# A nanobody against a Bacillaceae glutaredoxin

The starting design was a nanobody for which no reliable placement could be found on its target, a glutaredoxin family protein from Bacillaceae. All structures and binding effects described here were predicted by computation, and none was measured.

Target sequence: MNYILYTIDGCSKCHMARKHLLEENIPFLEINILKNPSAAIQLKKKMKEIIAPVLVSDDRIIVGSDILLMKGEIR

Starting nanobody: QVQLQESGGGLVQPGGSLTLSCAASGYTSDINSYGWFRQAPGKENEGVAAIYTFLGDTTYADSVKGRFTISRDNAKDTVYLRMNSLKPEDTAIYYCASSDSFGMRRPFYDYWGQGTQVTVSS

Modelled complex:
């Protein structure tokens, strides 16, 4: 599992995405791009914009409210 | 709870310059990004530029990069779009928008102005 959730402080859409991923038991690492300027630069290079929330893995990029459509494996 | 009002649109010749303004009022402390969007006749609404309030960084559409500059007055809740080297294809209604998230994509923006017309013609 290698999902990274890029977020910012004070972002309601970021909070909803985080909450959903936790509820679905989808593992992720969170990077707050306001606290990590190098991550913001890398994200801008990858996406051509600074964007949050966005969930990124090696083979998937899921943007904004589309994160809320993800389903995890339920044990 | 955010109101946005654009101004500064008008008619300008190709190669000319124009500066748009966007005055924000209401709960402006919740704003994490401002964006300028435009819609030309027969085209989809597209993001032009965005400025991220806490980060201070900016993003531009490829079609305007190097010609347009988005900026923000820290003492006022006002955002500007300075447009240089204007082309006929820049003709559109320009909208200011605000969000509590980051991005240049229309669904990320919660509050919108009424738009101001920019026309680039000989």
């Amino acid at each position: 599992m290698n999902y990274i959730l890029y977020t910012i402080d004070g972002c309601s859409k970021c909070h909803m995405a985080r909450k959903h991923l936790l509820e679905e038991n989808i593992p992720f690492l969170e990077i707050n791009i306001l606290k990590n300027p190098s991550a913001a630069i890398q994200l801008k290079k990858k996406m051509k914009e600074i964007i949050a929330p966005v969930l990124v893995s090696d083979d998937r990029i899921i943007v904004g409210s589309d994160i809320l459509l993800m389903k995890g494996e339920i044990r | 709870q955010v109101q946005l009002q654009e101004s500064g649109g008008g008619l300008v010749q190709p190669g000319g310059s124009l500066t748009l303004s966007c005055a924000a009022s209401g709960y402006t402390s919740d704003i994490n990004s401002y964006g300028w969007f435009r819609q030309a006749p027969g085209k989809e609404n597209e993001g032009v530029a965005a400025i991220y309030t806490f980060l201070g960084d900016t993003t531009y559409a490829d079609s305007v990069k190097g010609r347009f500059t988005i900026s923000r007055d820290n003492a006022k809740d006002t955002v500007y779009l300075r447009m240089n080297s204007l082309k006929p294809e820049d003709t559109a209604i320009y909208y200011c928008a605000s969000s509590d998230s980051f991005g240049m994509r229309r669904p990320f923006y919660d509050y919108w102005g009424q738009g101001t017309q920019v026309t680039v013609s000989s």

Residues are numbered sequentially along each chain, without an antibody numbering scheme. All mutations were made in the nanobody's binding loops, CDR1 to CDR3.

1. The first design combined S101->N, R105->H and D110->G in CDR3, where no contacts could yet be assigned. It was predicted to impair binding, and the start remained the running best. The variant also lacked a dependable pose, so contacts could not explain the decline.

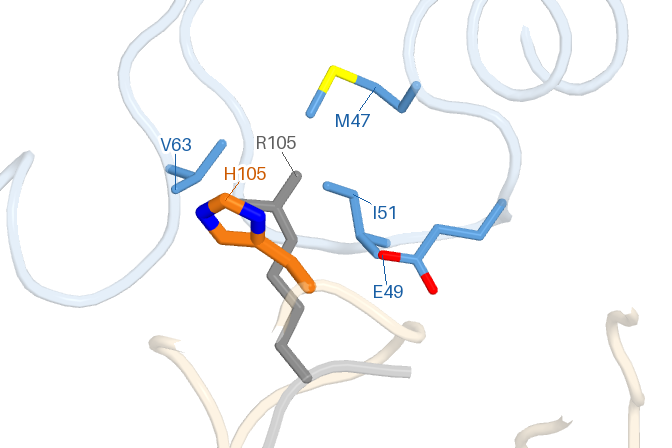
R105->H near target M47, E49, I51 and V63, with the old side chain gray, the new one orange and target residues blue. Dashes in these pictures mark polar contacts in a single prediction; only those that persist from model to model count as bonds in the text.

2. L55->I changed a CDR2 residue with no established contacts. Predicted affinity rose, and this became the running best. The nanobody now had a defined pose, with I55 grazing target L34 and I50. So light a contact explains little, though isoleucine's branching near the backbone may have steadied the loop.

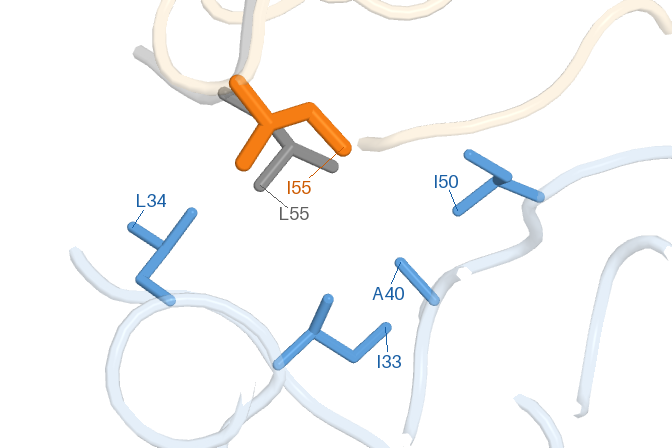
L55->I with target I33, L34, A40 and I50.

3. Y52->S in CDR2 was paired with D100->M in CDR3. Y52 had packed against target I50. D100 had rested on target C11, hydrogen-bonded to the side chain and backbone of S12, and formed a salt bridge with K13. The pair was computed to be strongly unfavorable, and the pose became uncertain. Serine lacks the ring and methionine the charged, hydrogen-bonding carboxylate, so either loss could have been responsible.

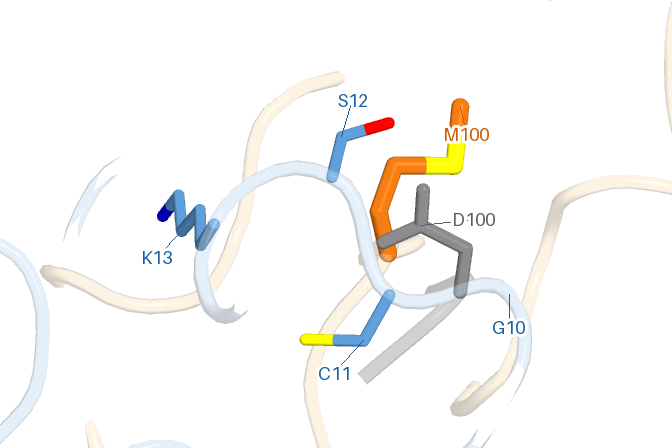
D100->M with target G10, C11, S12 and K13.

4. T53->V altered a CDR2 residue without lasting contacts, while G103->S replaced a CDR3 glycine that shared a backbone hydrogen bond with target I50. The design was superior by the score, and both mutations were kept. V53 made no stable contact, S103 only brushed target E49 and I50, and binder F102 stopped packing on target A52. These contacts do not account for the gain.

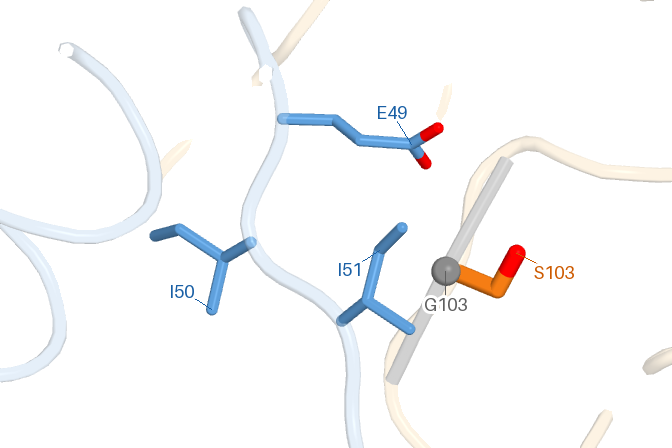
G103->S with target E49, I50 and I51.

5. Next came D57->V in CDR2 and M104->P in CDR3. D57 had lain against target I50, and M104 had a hydrogen bond to target E49 involving the backbone. Predicted affinity fell sharply, leaving no reliable pose. Proline restricts the backbone and has no amide hydrogen, which might have disturbed this loop, but the two effects were not separated.

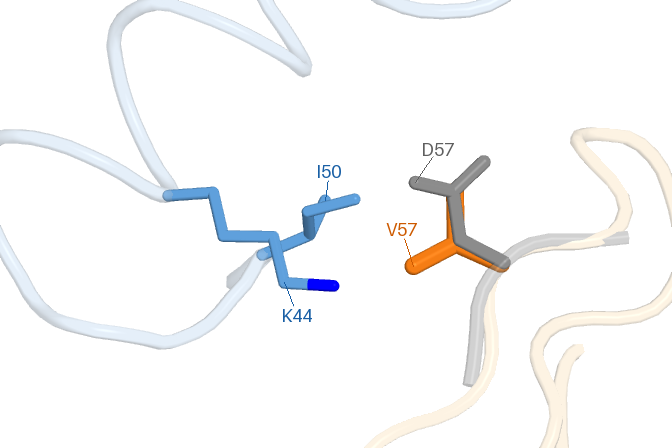
D57->V, laid onto the earlier design's pose, with target K44 and I50.

6. D30->S in CDR1 joined F54->S and D57->Y in CDR2. D30 had no persistent contact, F54 skimmed target L34, and D57 packed on target I50. The set was predicted to improve binding and was carried forward. S30 stayed out of contact and S54 still skimmed L34, while Y57 packed on both K44 and I50. Binder T58 lost a backbone hydrogen bond to target K44, and binder F102 lost its packing on I50. The broad tyrosine ring or the removal of two negative charges may have helped, but no mutation could be credited alone.

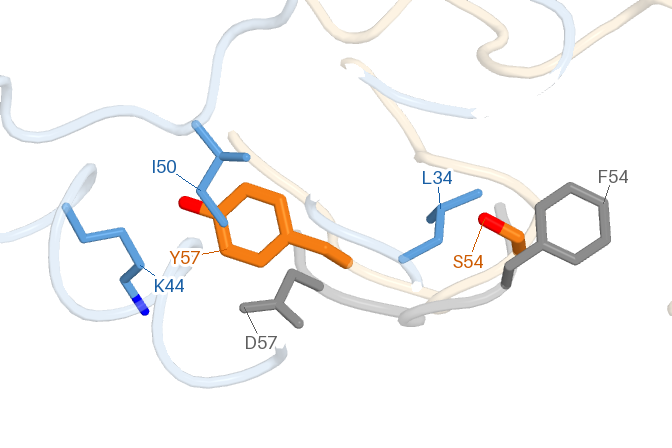
D57->Y and F54->S with target L34, K44 and I50.

7. M104->P was tested by itself, at a point when M104 no longer held any steady contact. It was predicted to be very harmful, and the nanobody could not be placed with confidence. With no direct contact to lose, the likelier cause was a change in CDR3 shape that this particular sequence could not accommodate.

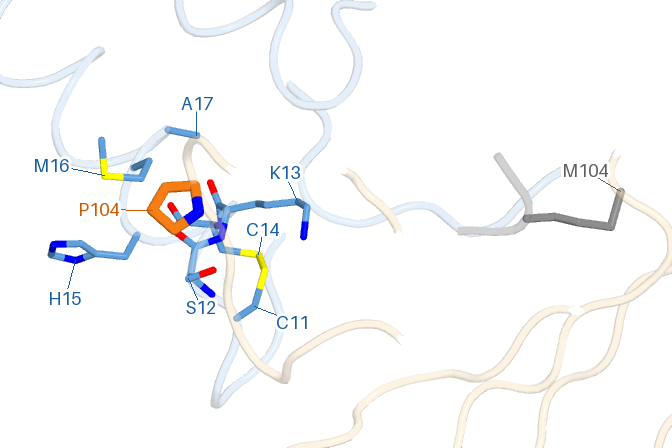
M104->P, laid onto the earlier design's pose, with the target stretch from C11 to A17.

8. Y57->V exchanged the ring lying on target K44 and I50 for a small branched side chain. Predicted affinity was essentially unchanged, and the running best kept its tyrosine. V57 packed on I50 alone, suggesting that the contact with K44 was dispensable.

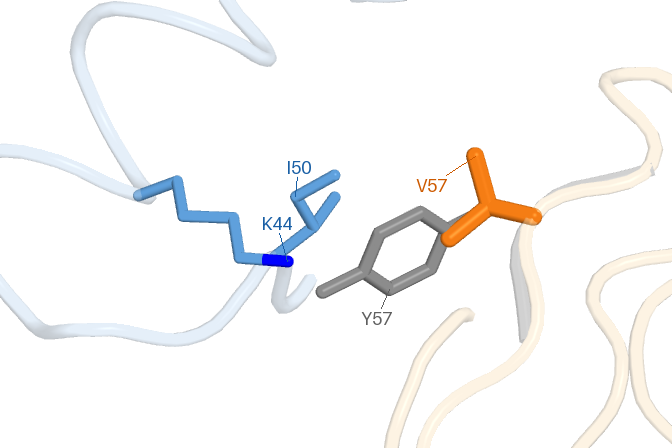
Y57->V with target K44 and I50.

9. N32->D, Y57->S and F108->S changed one residue in each loop. N32 had packed on target I8 and hydrogen-bonded to the backbone of D9, and Y57 had covered K44 and I50. F108 had packed on target I51, V63 and G64, with a backbone hydrogen bond to K13. The design was far inferior by the score and had no settled pose. Plausible causes included a negative charge beside target D9 and the removal of two rings from largely nonpolar contacts.

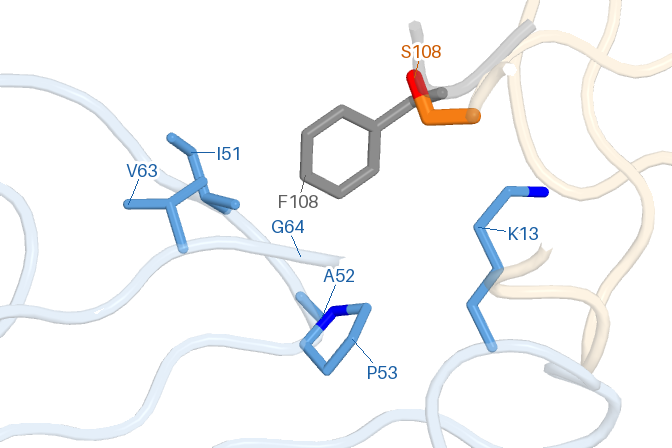
F108->S, laid onto the earlier design's pose, with target K13, I51, A52, P53, V63 and G64.

10. D100->Q, S101->F and D110->K all lay in CDR3. Both aspartates had formed salt bridges with target K13, and D100 also held C11 and S12. S101 had lightly touched target I8, C11, K13, A52 and P53. Predicted affinity dropped steeply, and no dependable pose remained. Target K13 lost two acidic partners and was offered another lysine, probably a poor exchange, while phenylalanine may have crowded the serine's site.

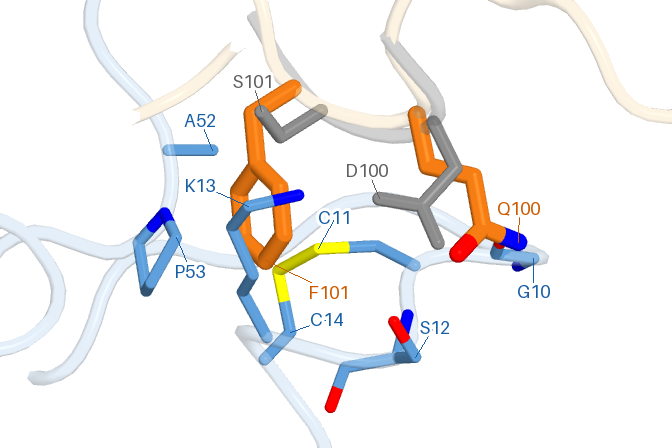
D100->Q and S101->F, laid onto the earlier design's pose, with target G10 to C14, A52 and P53.

11. Y57->R, D100->N and F102->L were made together. Y57 had contacted target K44 and I50, and D100 had engaged C11, S12 and K13. F102 had packed on target I8, L34 and I51 and shared a backbone hydrogen bond with A52. The combination was computed to be highly unfavorable, with no trustworthy pose. Asparagine keeps aspartate's shape but cannot form its salt bridge. Arginine near target K44 and the smaller leucine could also have contributed.

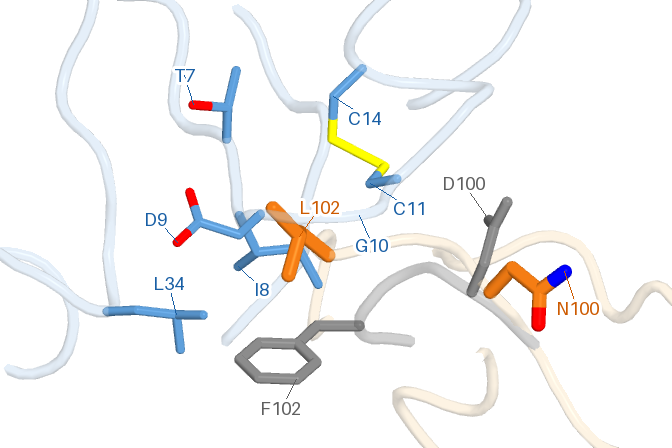
F102->L and D100->N, laid onto the earlier design's pose, with target T7 to C11, C14 and L34.

12. N32->K replaced the CDR1 residue that met target I8 and D9, and S99->Y replaced a CDR3 serine at the edge of target K13. Together they were predicted to impair binding severely, and the placement became uncertain. Both new side chains were larger and may not have fitted, even though lysine could in principle pair with D9.

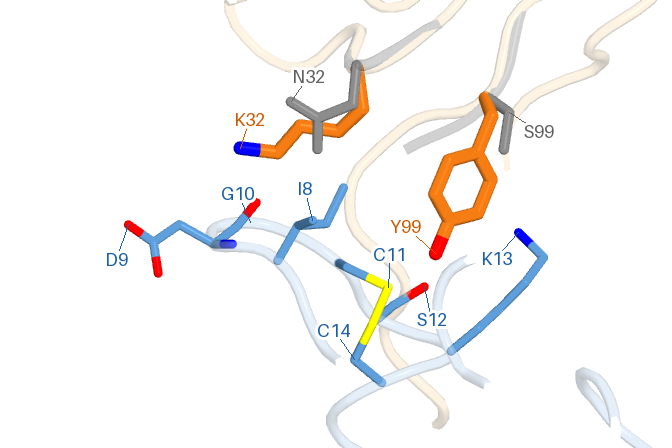
S99->Y and N32->K, laid onto the earlier design's pose, with target I8 to C14.

13. Y57->V and M104->P returned, accompanied by P107->E in CDR3. Y57 had packed on target K44 and I50, M104 had no steady partner, and P107 had grazed K13. The trio was predicted to be helpful and became the running best. P104 now packed on target E49 and I51, V57 only brushed I50, and E107 made no lasting contact. Since valine alone had been neutral and P104 alone very harmful in the predictions, the mutations appeared to depend on one another. Removing the proline at 107 may have freed the loop to accept one at 104, although P107->E was never tested alone.

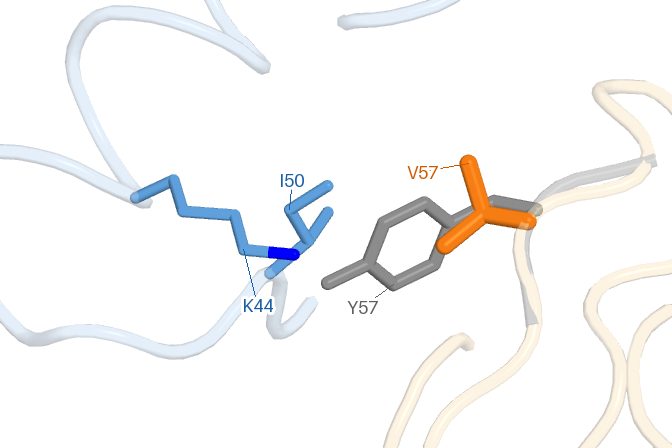
Y57->V with target K44 and I50.

14. S103->L enlarged a CDR3 residue that lightly touched target I50 and I51. Predicted affinity fell a long way, and the pose was no longer secure. Although the neighbors were hydrophobic, the position had accommodated only glycine and serine, so leucine was probably too bulky for the loop's bound shape.

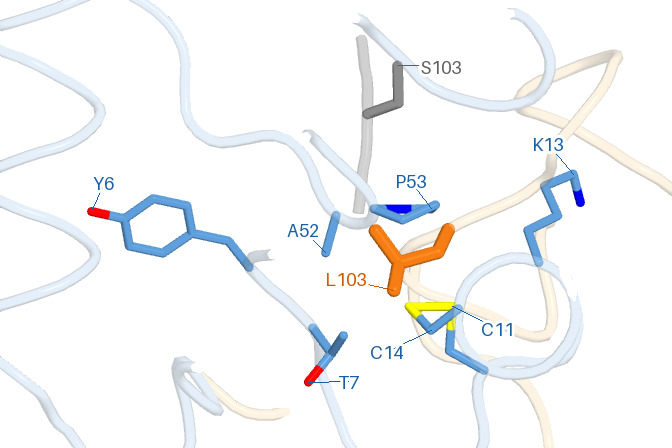
S103->L, laid onto the earlier design's pose, with target Y6, T7, C11, K13, C14, A52 and P53.

15. I55->V, S101->D and P104->V followed. I55 had grazed target L34, S101 had sat loosely among I8, C11, K13, A52 and P53, and P104 had packed on E49 and I51. This design was markedly inferior by the score and lacked a reliable pose. A carboxylate may have been costly in the partly nonpolar surroundings of 101, and losing proline may have loosened the loop.

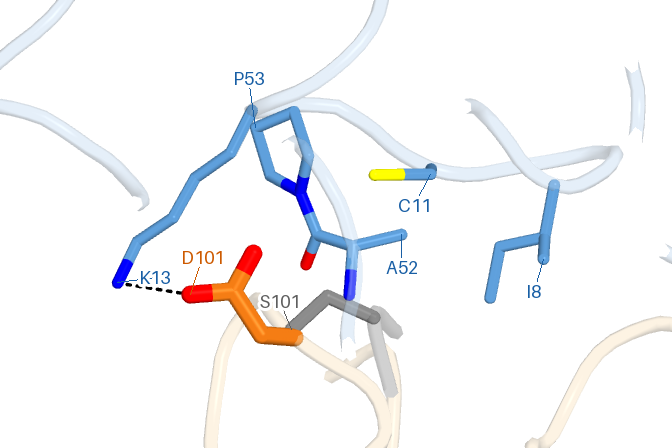
S101->D with target I8, C11, K13, A52 and P53.

16. S54->Q lengthened a CDR2 residue just touching target L34, and S101->N enlarged the serine between target C11 and P53. The pair was predicted to be harmful, though a pose survived. Q54 packed on L34, and N101 kept the serine's light contacts except P53. Binder F108 gained packing on target K13 but lost its hydrogen bond to it, and binder D100 lost its salt bridge. The added packing seemingly did not repay the lost polar bonds to K13.

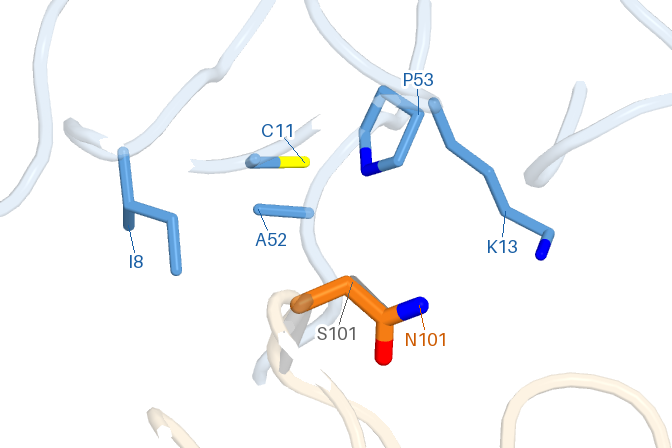
S101->N with target I8, C11, K13, A52 and P53.

17. R105->F and D110->E altered two CDR3 residues in salt bridges, R105 with target E49 and D110 with target K13. R105 had also packed on target I51 and V63. The mutations were computed to be very unfavorable, and no firm pose was found. Phenylalanine can pack but cannot balance E49's charge, and the longer glutamate may have been misaligned with K13.

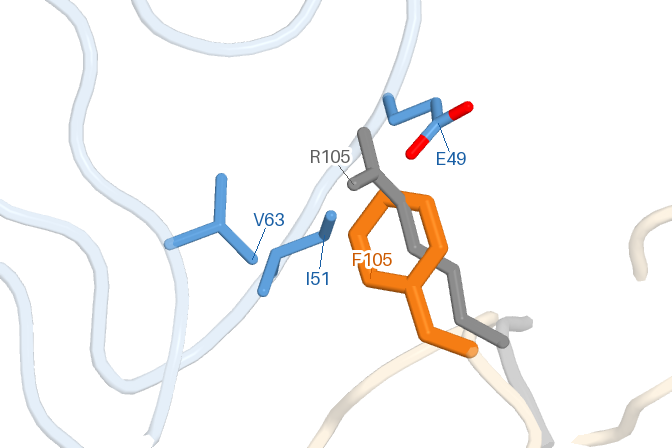
R105->F, laid onto the earlier design's pose, with target E49, I51 and V63.

18. Y52->F, F102->R and F108->S changed three aromatic residues. Y52 had packed on target I50 and hydrogen-bonded to its backbone. F102 had packed on target I8 and L34 with a backbone bond to A52, and F108 had covered I51, V63 and G64 with a backbone bond to K13. Predicted affinity plunged, and the pose became unreliable. Losing a hydroxyl, placing a charge on a hydrophobic patch and removing a ring could each have contributed.

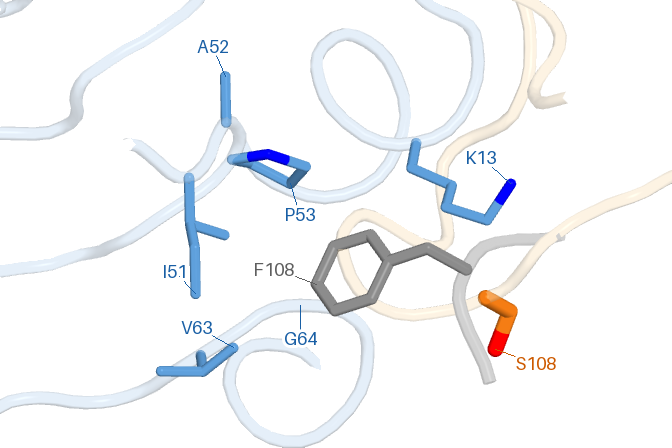
F108->S, laid onto the earlier design's pose, with target K13, I51, A52, P53, V63 and G64.

Design 13 was the best overall, with a confidently modelled interface and far better predicted binding than the start. It carried D30->S, T53->V, F54->S, L55->I, D57->V, G103->S, M104->P and P107->E.

Final nanobody: QVQLQESGGGLVQPGGSLTLSCAASGYTSSINSYGWFRQAPGKENEGVAAIYVSIGVTTYADSVKGRFTISRDNAKDTVYLRMNSLKPEDTAIYYCASSDSFSPRREFYDYWGQGTQVTVSS

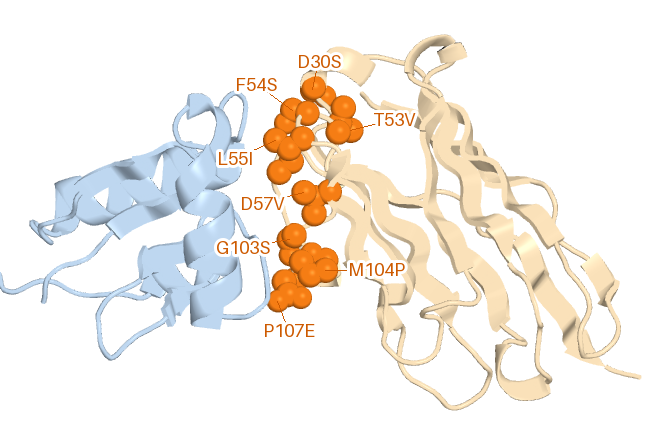
The final complex, with the target pale blue, the nanobody pale orange and side chains that differ from the start as orange spheres.

The predictions favor a binder that meets this target mainly through CDR3, with matched charges beside hydrophobic packing. Aspartates at 100 and 110 paired with target K13, and D100 also hydrogen-bonded to S12. Arginine at 105 paired with target E49 while lying on I51 and V63. Phenylalanine at 102 covered target I8 and L34, and phenylalanine at 108 covered I51, V63 and G64. From the other loops, N32 and Y52 added packing and hydrogen bonds to the target backbone at D9 and I50. These preferences are inferred, since those residues were only ever replaced alongside others.

The predictions also favor small serines at 101 and 103, isoleucine over leucine at 55, and proline at 104 only in the company of V57 and E107, while 57 accepted tyrosine or valine. They argue against removing the charges facing target K13 and E49, stripping the aromatic rings, or adding bulk where CDR3 runs close to the target.